# Fitting an antibody to a charged helical surface

A helical surface rich in glutamate, aspartate and lysine poses a chemical problem: water already solvates these groups well, so a binder must repay the cost of covering them with paired charges, hydrogen bonds and close packing. Here that surface belonged to a prophage protein from Lactococcus, and the binder was an antibody Fv.

Target sequence: MALKIEQNITITGTSTINGENAVSYYATVPTSGGNSYFNMNVTNQALYDANRKEMRKDESEFRAKVYEVEDEIASAE

Starting design: VH: EVQLVESGAEVVKPGASVKMSCKASGYTFTSRRMHWIKQTPGQGLEWIGAIDPGKGKTSYTQKFKVKATLTSDKSSSTAYMQLSSLTSEDSAVYFCARGGEKYYTGLEYWGQGTSVTVSS VL: DIVMTQSPASLTVSLGQRATISCRASKSVERNGVGFLHWYQQRPGQPPKLLIYLAAYLASGVPARFNGSGSGTDFTLNIHPVEEEDAATYYCQHKHGLLLTFGSGTKLEIK

In silico complex, binder last:
């Protein structure tokens, strides 16, 4: 049996409207090139519903950042 | 304020080499890749490659792997591109460019361009 | 290898009308509903300027008369109403890994 070590890059974000948090984002990208984990938690549903267009934009930008990190790890190998 | 300032125009002979520079300011030089783009009237924009100034790692389009060499100097916050074995097809404007501050947003900052003319 | 083909290569549009520029990728540039395609404007004698990122979102300072749309392999830039300062060449651009690919370009002239 041998020691197995994994390292991850953690990426977090929040969507805010007028200083109030509406969504929290969390992702991990394994430095070994395995599968990433992504989580989105709506922390204020009323604020999210009132601002859906901007909330969808924020989600797209966060996902794009996660993919940027994945691509950088893949190219370093 | 992010600024990319490129070196001046070059007139060079066929077979020679040229080395141009892109001096960056207004951000941490090692925090972003520097990209190089060729522009000719008949071929539009062509991505040459990029350098990670922190790690020194380069990526090139296959077409430019032999033609172009990308380097950088952390102490002067300057990226360099050398073009070798010049022919008239290398006459172009060459831009340096950097990605944006937020996420994966494309090339937001551009130098003014370096004109290279290969002439006998 | 992704080839980015723009159409038309050039067009002339009357002031105040709509200009429509297409970009087609040889393979999908979309990842989980996010289109990794950007649009640039280049006026004569100037470097390119980022207009639209991730297919649909305006870059800072870009007026709302610019609109990006599309998915998968087919993307569109619309300009309405067209103004004199819009005379330029427009490029789409995709990133795959660390490699960037520009489209063939579309020259817009204002009549």
């Amino acid at each position: 049996m041998a020691l197995k070590i994994e390292q991850n890059i953690t990426i977090t974000g929040t969507s805010t409207i007028n200083g109030e948090n509406a969504v929290s984002y969390y992702a991990t990208v394994p430095t070994s090139g395995g599968n990433s984990y992504f989580n989105m938690n709506v922390t204020n549903q009323a604020l999210y519903d009132a601002n859906r267009k901007e909330m969808r934009k924020d989600e797209s930008e966060f996902r794009a950042k996660v993919y940027e990190v994945e691509d950088e790890i893949a190219s370093a190998e | 304020e992010v600024q990319l300032v490129e070196s001046g125009a070059e007139v060079v002979k066929p077979g020679a080499s040229v080395k141009m520079s892109c001096k960056a300011s207004g951000y941490t030089f090692t925090s972003r890749r520097m990209h190089w783009i060729k522009q000719t009237p008949g071929q539009g924009l062509e991505w040459i490659g990029a350098i990670d100034p922190g790690k020194g790692k380069t990526s090139y389009t296959q077409k430019f792997k032999v033609k172009a060499t990308l380097t950088s100097d952390k102490s002067s916050s300057t990226a360099y591109m050398q073009l070798s074995s010049l022919t008239s097809e290398d006459s172009a404007v060459y831009f340096c460019a950097r990605g944006g501050e937020k996420y994966y947003t494309g090339l937001e900052y551009w130098g003014q361009g370096t004109s290279v003319t290969v002439s006998s | 290898d992704i080839v980015m083909t723009q159409s038309p290569a050039s067009l002339t549009v009357s002031l105040g009308q709509r200009a429509t520029i297409s970009c087609r990728a040889s393979k999908s540039v979309e990842r989980n509903g996010v289109g990794f395609l950007h649009w640039y404007q280049q006026r004569p004698g100037q470097p390119p300027k980022l207009l639209i990122y991730l297919a649909a979102y305006l870059a800072s300072g870009v007026p709302a008369r610019f609109n990006g749309s599309g998915s998968g392999t087919d993307f569109t830039l619309n300009i309405h109403p067209v103004e004199e300062e819009d005379a330029a060449t427009y490029y789409c651009q995709h990133k795959h890994g660390l490699l960037l690919t520009f489209g063939s370009g579309t020259k817009l002239e204002i009549k």

All structures and binding effects described here were computed, and only experiments could confirm them. Numbering runs sequentially along each chain. Binder residues are marked HC (heavy chain) or LC (light chain), and unmarked residues belong to the target. Each design was built from and compared with the reference, the best design up to that point.

## LC CDR1 and the surrounding loops

The predicted verdict on LC R31L + LC L54V was greatly reduced binding. In the reference, LC R31 lay against Y67 and formed salt bridges with E70 and D71, while LC L54, in CDR2, rested on E61 and A64. Leucine cannot pair with carboxylates, and valine has a shorter reach. Either might have mattered, but the variant could not be placed reliably on the target.

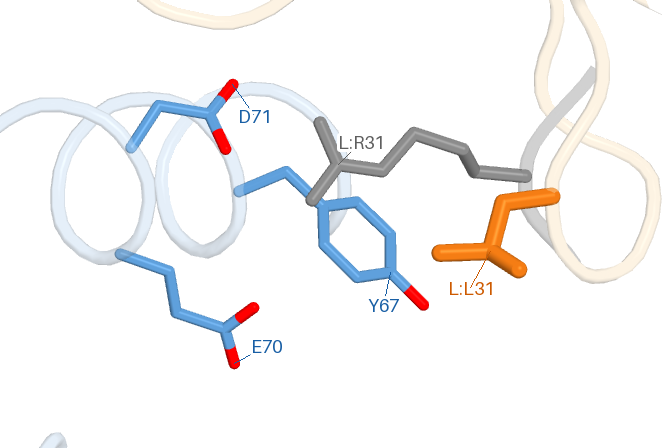
LC R31L, laid onto the reference pose near target Y67, E70 and D71, with the old side chain gray, the new one orange and target residues blue. Here and below, any dashes link polar atoms that lie close in one sampled model; the description keeps to bonds found in a majority of the models.

Under HC R33Y + LC R31V + LC N32V + LC Y57H, computed affinity moved sharply downward. HC R33, in CDR1, had paired with E72, LC N32 had hydrogen-bonded to Y67, and LC Y57, in CDR2, had touched target K57 and hydrogen-bonded to S60. No dependable complex emerged. Removing both arginines from an acidic site was a plausible cause, though not an isolated one.

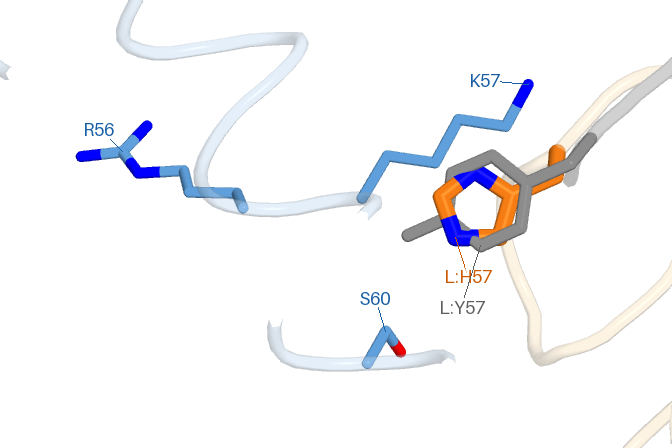
LC Y57H beside target R56, K57 and S60.

When LC R31L + LC F36I was tried, modelled binding dropped steeply. The ring of LC F36 had covered A64 and Y67, so this design gave up a flat aromatic surface along with the arginine's charge. Its position on the target was uncertain, and the two effects could not be separated.

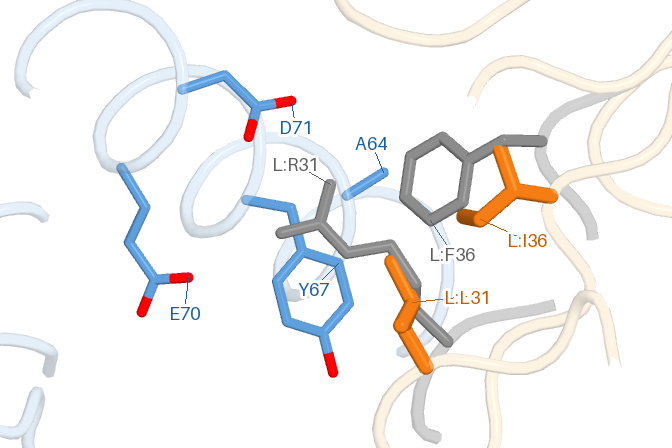
LC R31L + LC F36I with target A64, Y67, E70 and D71.

For the HC R33I + HC K57F + HC Y104V + LC R31N variant, the interface was predicted to bind far worse. HC K57, in CDR2, had hydrogen-bonded to the S75 backbone, and HC Y104, in CDR3, had lain across A64 and E68. No reliable arrangement was found. Stripping positive charge while shrinking a large contact residue offered a likely explanation.

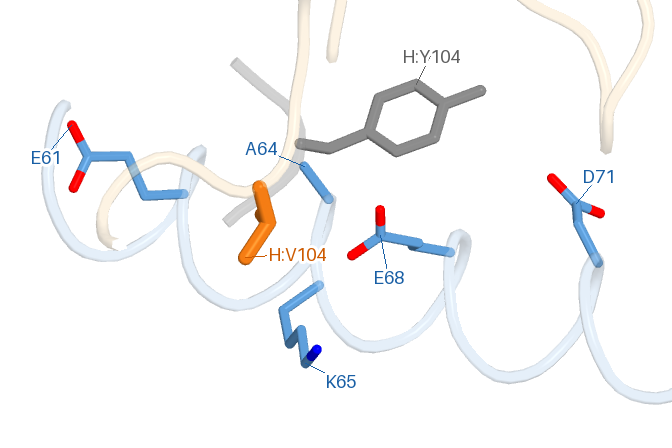
HC Y104V among target E61, A64, K65, E68 and D71.

With LC V34S + LC F36Y, the binder was expected to hold the target less avidly. LC V34 had nestled against S60 and R63. Both mutations brought hydroxyl groups into nonpolar contacts, which can be costly without a bonding partner, but the modelled complex was too uncertain to show this.

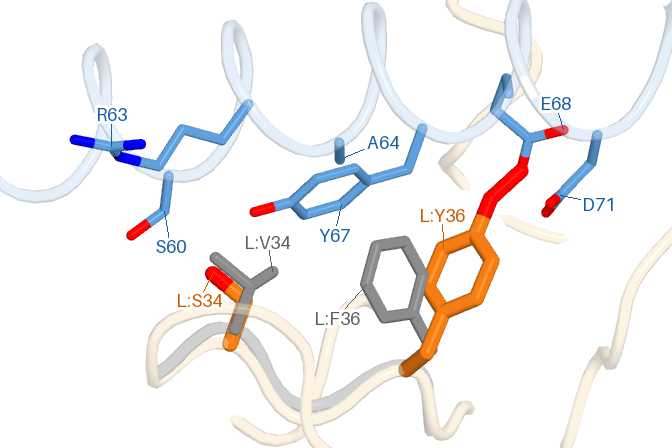
LC V34S + LC F36Y near target S60, R63, A64, Y67, E68 and D71.

## HC CDR3 and the region around E61

HC Y103H + LC Y53G registered a fall in predicted affinity. Histidine preserved the contact that HC Y103, in CDR3, had made with K65. The framework residue LC Y53 had both leaned on E61 and hydrogen-bonded to it, and glycine did neither. The loss of that tyrosine was therefore the more likely cause.

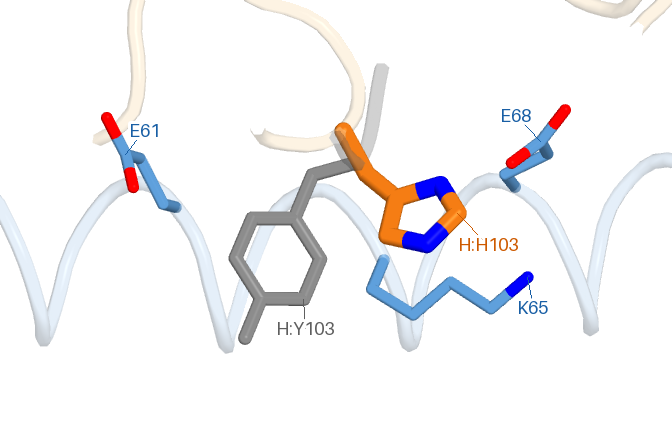
HC Y103H next to target E61, K65 and E68.

The computed verdict on HC Y103N + LC L54H was essentially unchanged binding. Asparagine let go of K65. LC H54 stayed against E61 but traded A64 for S60, gaining a hydrogen bond there as LC Y57 lost its own S60 contacts. Gains and losses may have cancelled, and the starting design remained the reference.

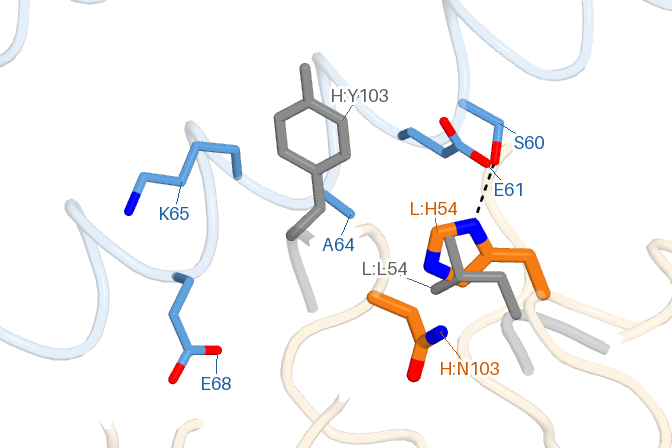
HC Y103N + LC L54H with target S60, E61, A64, K65 and E68.

Under HC Y104F + LC V34Y, predicted affinity moved downward. The phenylalanine kept A64 but touched E61 in place of E68, and it had no hydroxyl to offer either glutamate. LC Y34 retained the valine's contacts and added hydrogen bonds to E59 and R63. The contacts did not clearly explain the decline; extra hydrogen bonds alone were no guarantee of improvement.

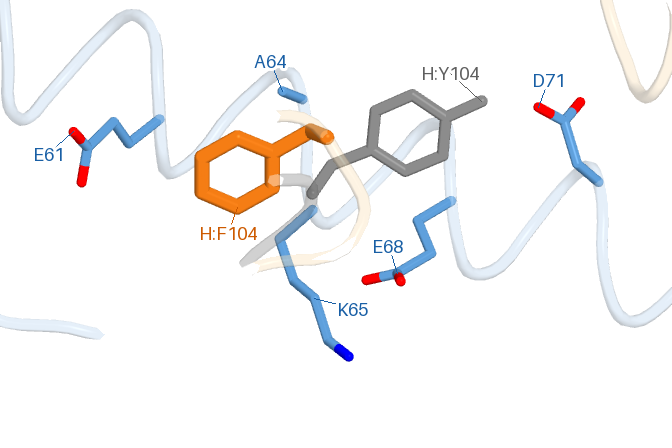
HC Y104F beside target E61, A64, K65, E68 and D71.

Trying HC K57R + LC Y53S + LC L54W + LC Y57Q produced a large drop in modelled binding. The HC mutation conserved charge, but the LC mutations removed two tyrosines and put a bulky indole between them, remaking the surface that faced target K57, S60, E61 and A64. Poor shape matching was possible, although no trustworthy complex was available to inspect.

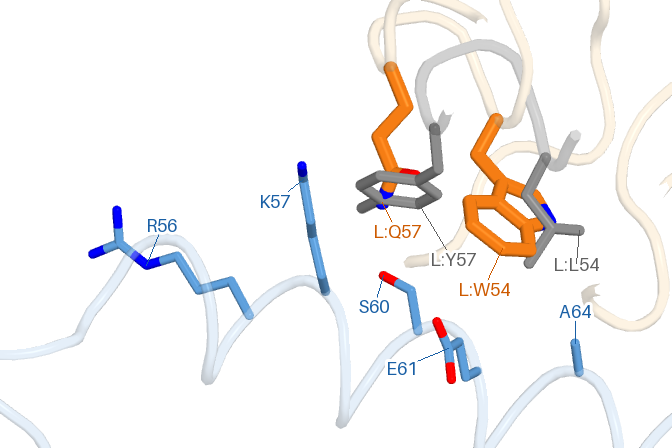
LC L54W + LC Y57Q near target R56, K57, S60, E61 and A64.

## The loops facing S75 and Y67

For HC K57Q + LC N32G, the interface was predicted to bind better, and this design became the reference. Glutamine kept the hydrogen bond to the S75 backbone, which evidently needed no positive charge. Glycine gave up the hydrogen bond to Y67 and only grazed R63 and Y67. The contacts did not account for the gain, though glycine might have let the loop settle more comfortably.

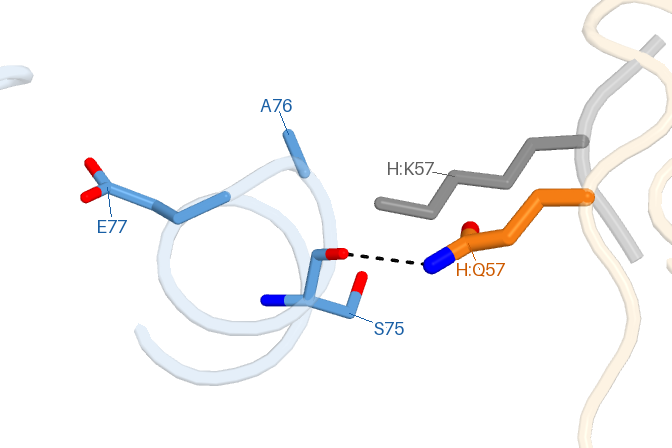
HC K57Q alongside target S75, A76 and E77.

With HC Y104P + LC L98P, the binder was expected to grip far less avidly. In the new reference, HC Y104 hydrogen-bonded to E61 and covered E61, A64 and K65; proline reached only E68. In LC CDR3, the contact of LC L98 with S75 dwindled. The salt bridges from HC R33 to E72 and HC K102 to E61 also vanished, as did the HC Q57 hydrogen bond, suggesting that the backbone constraints of proline had disturbed the wider fit.

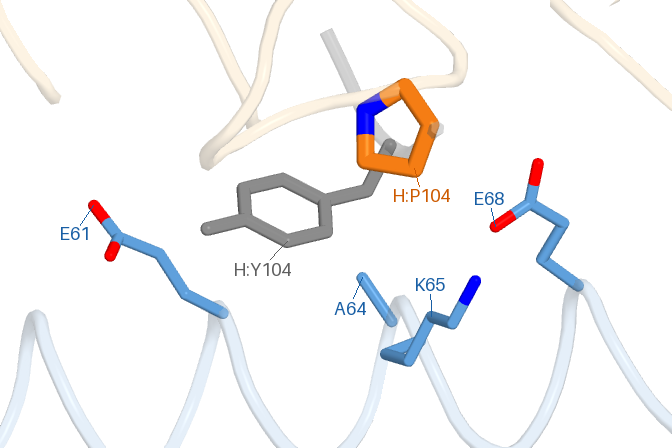
HC Y104P with target E61, A64, K65 and E68.

HC S31N + LC V29A + LC G35P + LC F36M registered a rise in predicted affinity and became the reference. The first three positions made no lasting target contact before or after, and methionine merely brushed A64 where phenylalanine had covered A64 and Y67. Elsewhere, HC R33 gained a hydrogen bond to S75 and LC V34 reached Y67, although LC Y57 lost its hydrogen bond to S60 and HC D52 came close to the like-charged E72. Reshaping of LC CDR1 may have helped, but no single mutation could be credited.

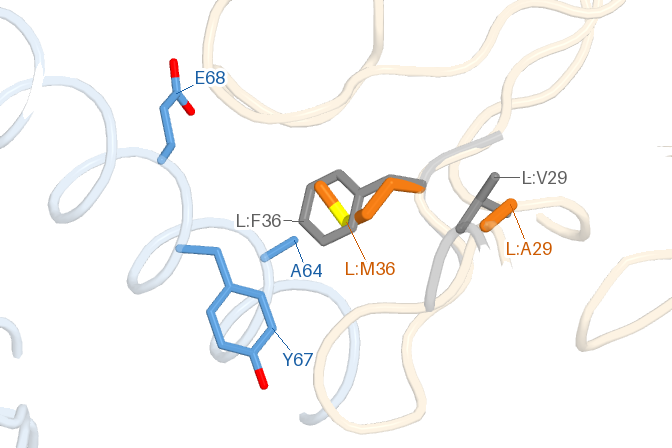
LC V29A + LC F36M near target A64, Y67 and E68.

## Contacts along the helix from K57 to D71

The predicted verdict on HC Y103N + LC R31S was reduced binding. Asparagine lost K65 but stayed against E68 and hydrogen-bonded to it. Serine still touched Y67, yet the salt bridges to E70 and D71 disappeared, and LC V34 slipped from S60 and Y67. Since HC Y103N had appeared earlier in a design with no net loss, the missing arginine was the stronger suspect.

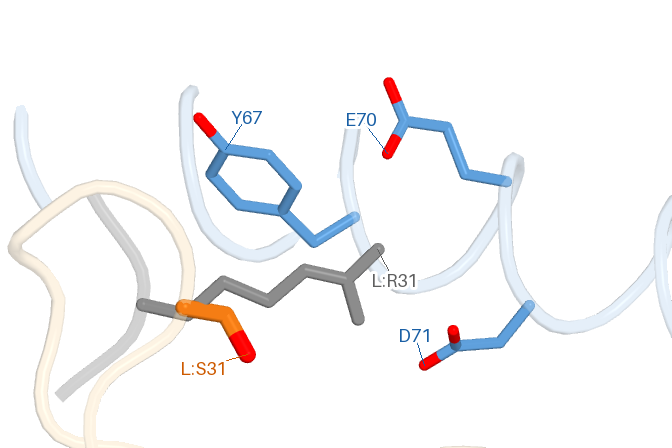
LC R31S facing target Y67, E70 and D71.

Under HC Y103G + LC A59L, computed affinity moved upward, and both mutations entered the reference. Where tyrosine had lain against K65 and E68, glycine just skimmed E68, and HC Y104 lost a backbone hydrogen bond to that glutamate. LC position 59, in CDR2, stayed clear of the target. The contacts did not explain the gain, which might have come from altered loop shape.

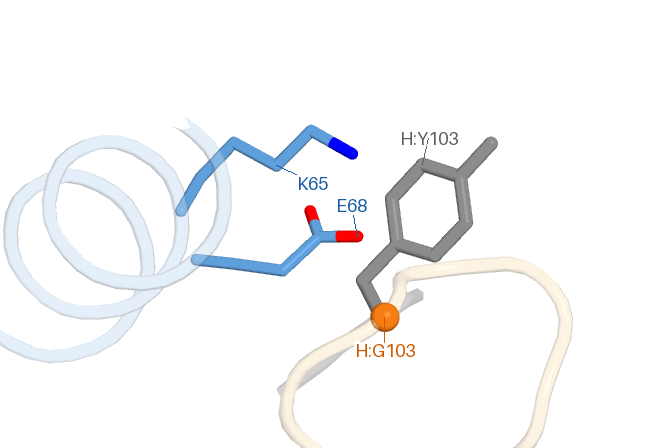
HC Y103G beside target K65 and E68.

When LC G32S + LC Y53R was tried, modelled binding dropped heavily. Serine restored a side chain near R63 and Y67, while arginine replaced the tyrosine bonded to E61. Although arginine could in principle pair with E61, it might have fitted poorly or been repelled by target K57. Without a credible complex, neither mutation could be singled out.

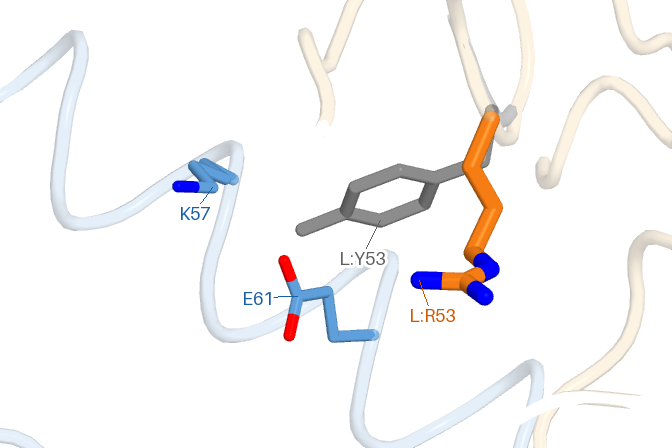
LC Y53R, laid onto the reference pose near target K57 and E61.

For LC M36F + LC Y57Q, the interface was predicted to bind far worse. Phenylalanine returned where methionine now only grazed Y67, and glutamine replaced the ring resting on target K57. The altered loop might no longer have suited phenylalanine, or the tyrosine might have been needed; the variant's placement was too doubtful to decide.

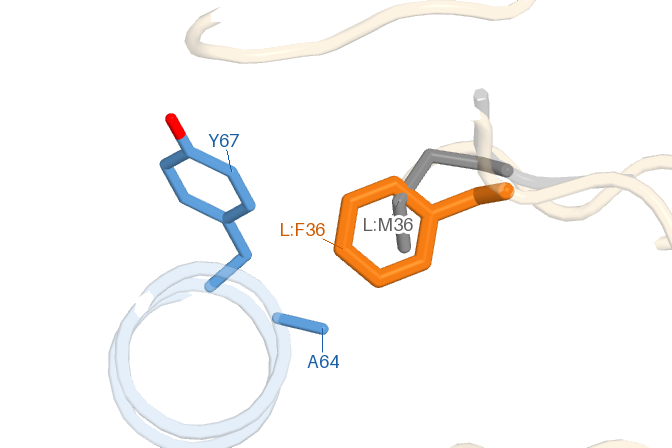
LC M36F, laid onto the reference pose near target A64 and Y67.

## The assembled interface

The best design overall carried HC S31N + HC K57Q + HC Y103G and LC V29A + LC N32G + LC G35P + LC F36M + LC A59L. It was predicted to bind far better than the starting design, with a confidently modelled interface.

Final design: VH: EVQLVESGAEVVKPGASVKMSCKASGYTFTNRRMHWIKQTPGQGLEWIGAIDPGKGQTSYTQKFKVKATLTSDKSSSTAYMQLSSLTSEDSAVYFCARGGEKGYTGLEYWGQGTSVTVSS VL: DIVMTQSPASLTVSLGQRATISCRASKSAERGGVPMLHWYQQRPGQPPKLLIYLAAYLLSGVPARFNGSGSGTDFTLNIHPVEEEDAATYYCQHKHGLLLTFGSGTKLEIK

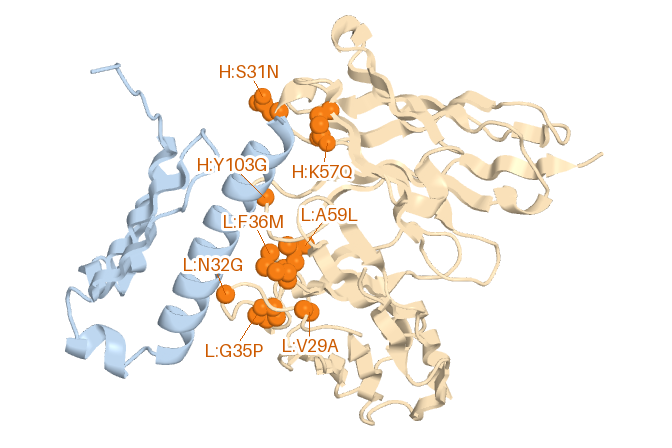
The whole final complex, with the target pale blue, the binder pale orange and side chains that differ from the start as orange spheres.

The predictions favored positive side chains opposite the target's acids: LC R31 at E70 and D71, HC R33 at E72, LC K95 at D71 and HC K102 at E61. They also favored tyrosines at LC 53 and HC 104, whose rings provided packing while their hydroxyls could bond to E61, and at LC 57, against target K57. Aliphatic residues completed the fit, with LC V34 on S60, R63 and Y67, LC L54 on E61 and A64, and LC L98 on D71 and S75.

Glycine was acceptable at LC 32 and HC 103, and the improvements came from mutations at lightly engaged or replaceable positions around this core. The predictions argued against neutralizing LC R31 or HC R33, replacing those three tyrosines, or placing prolines at HC 104 and LC 98 together. Because every design combined mutations, these preferences remained inferences rather than isolated effects.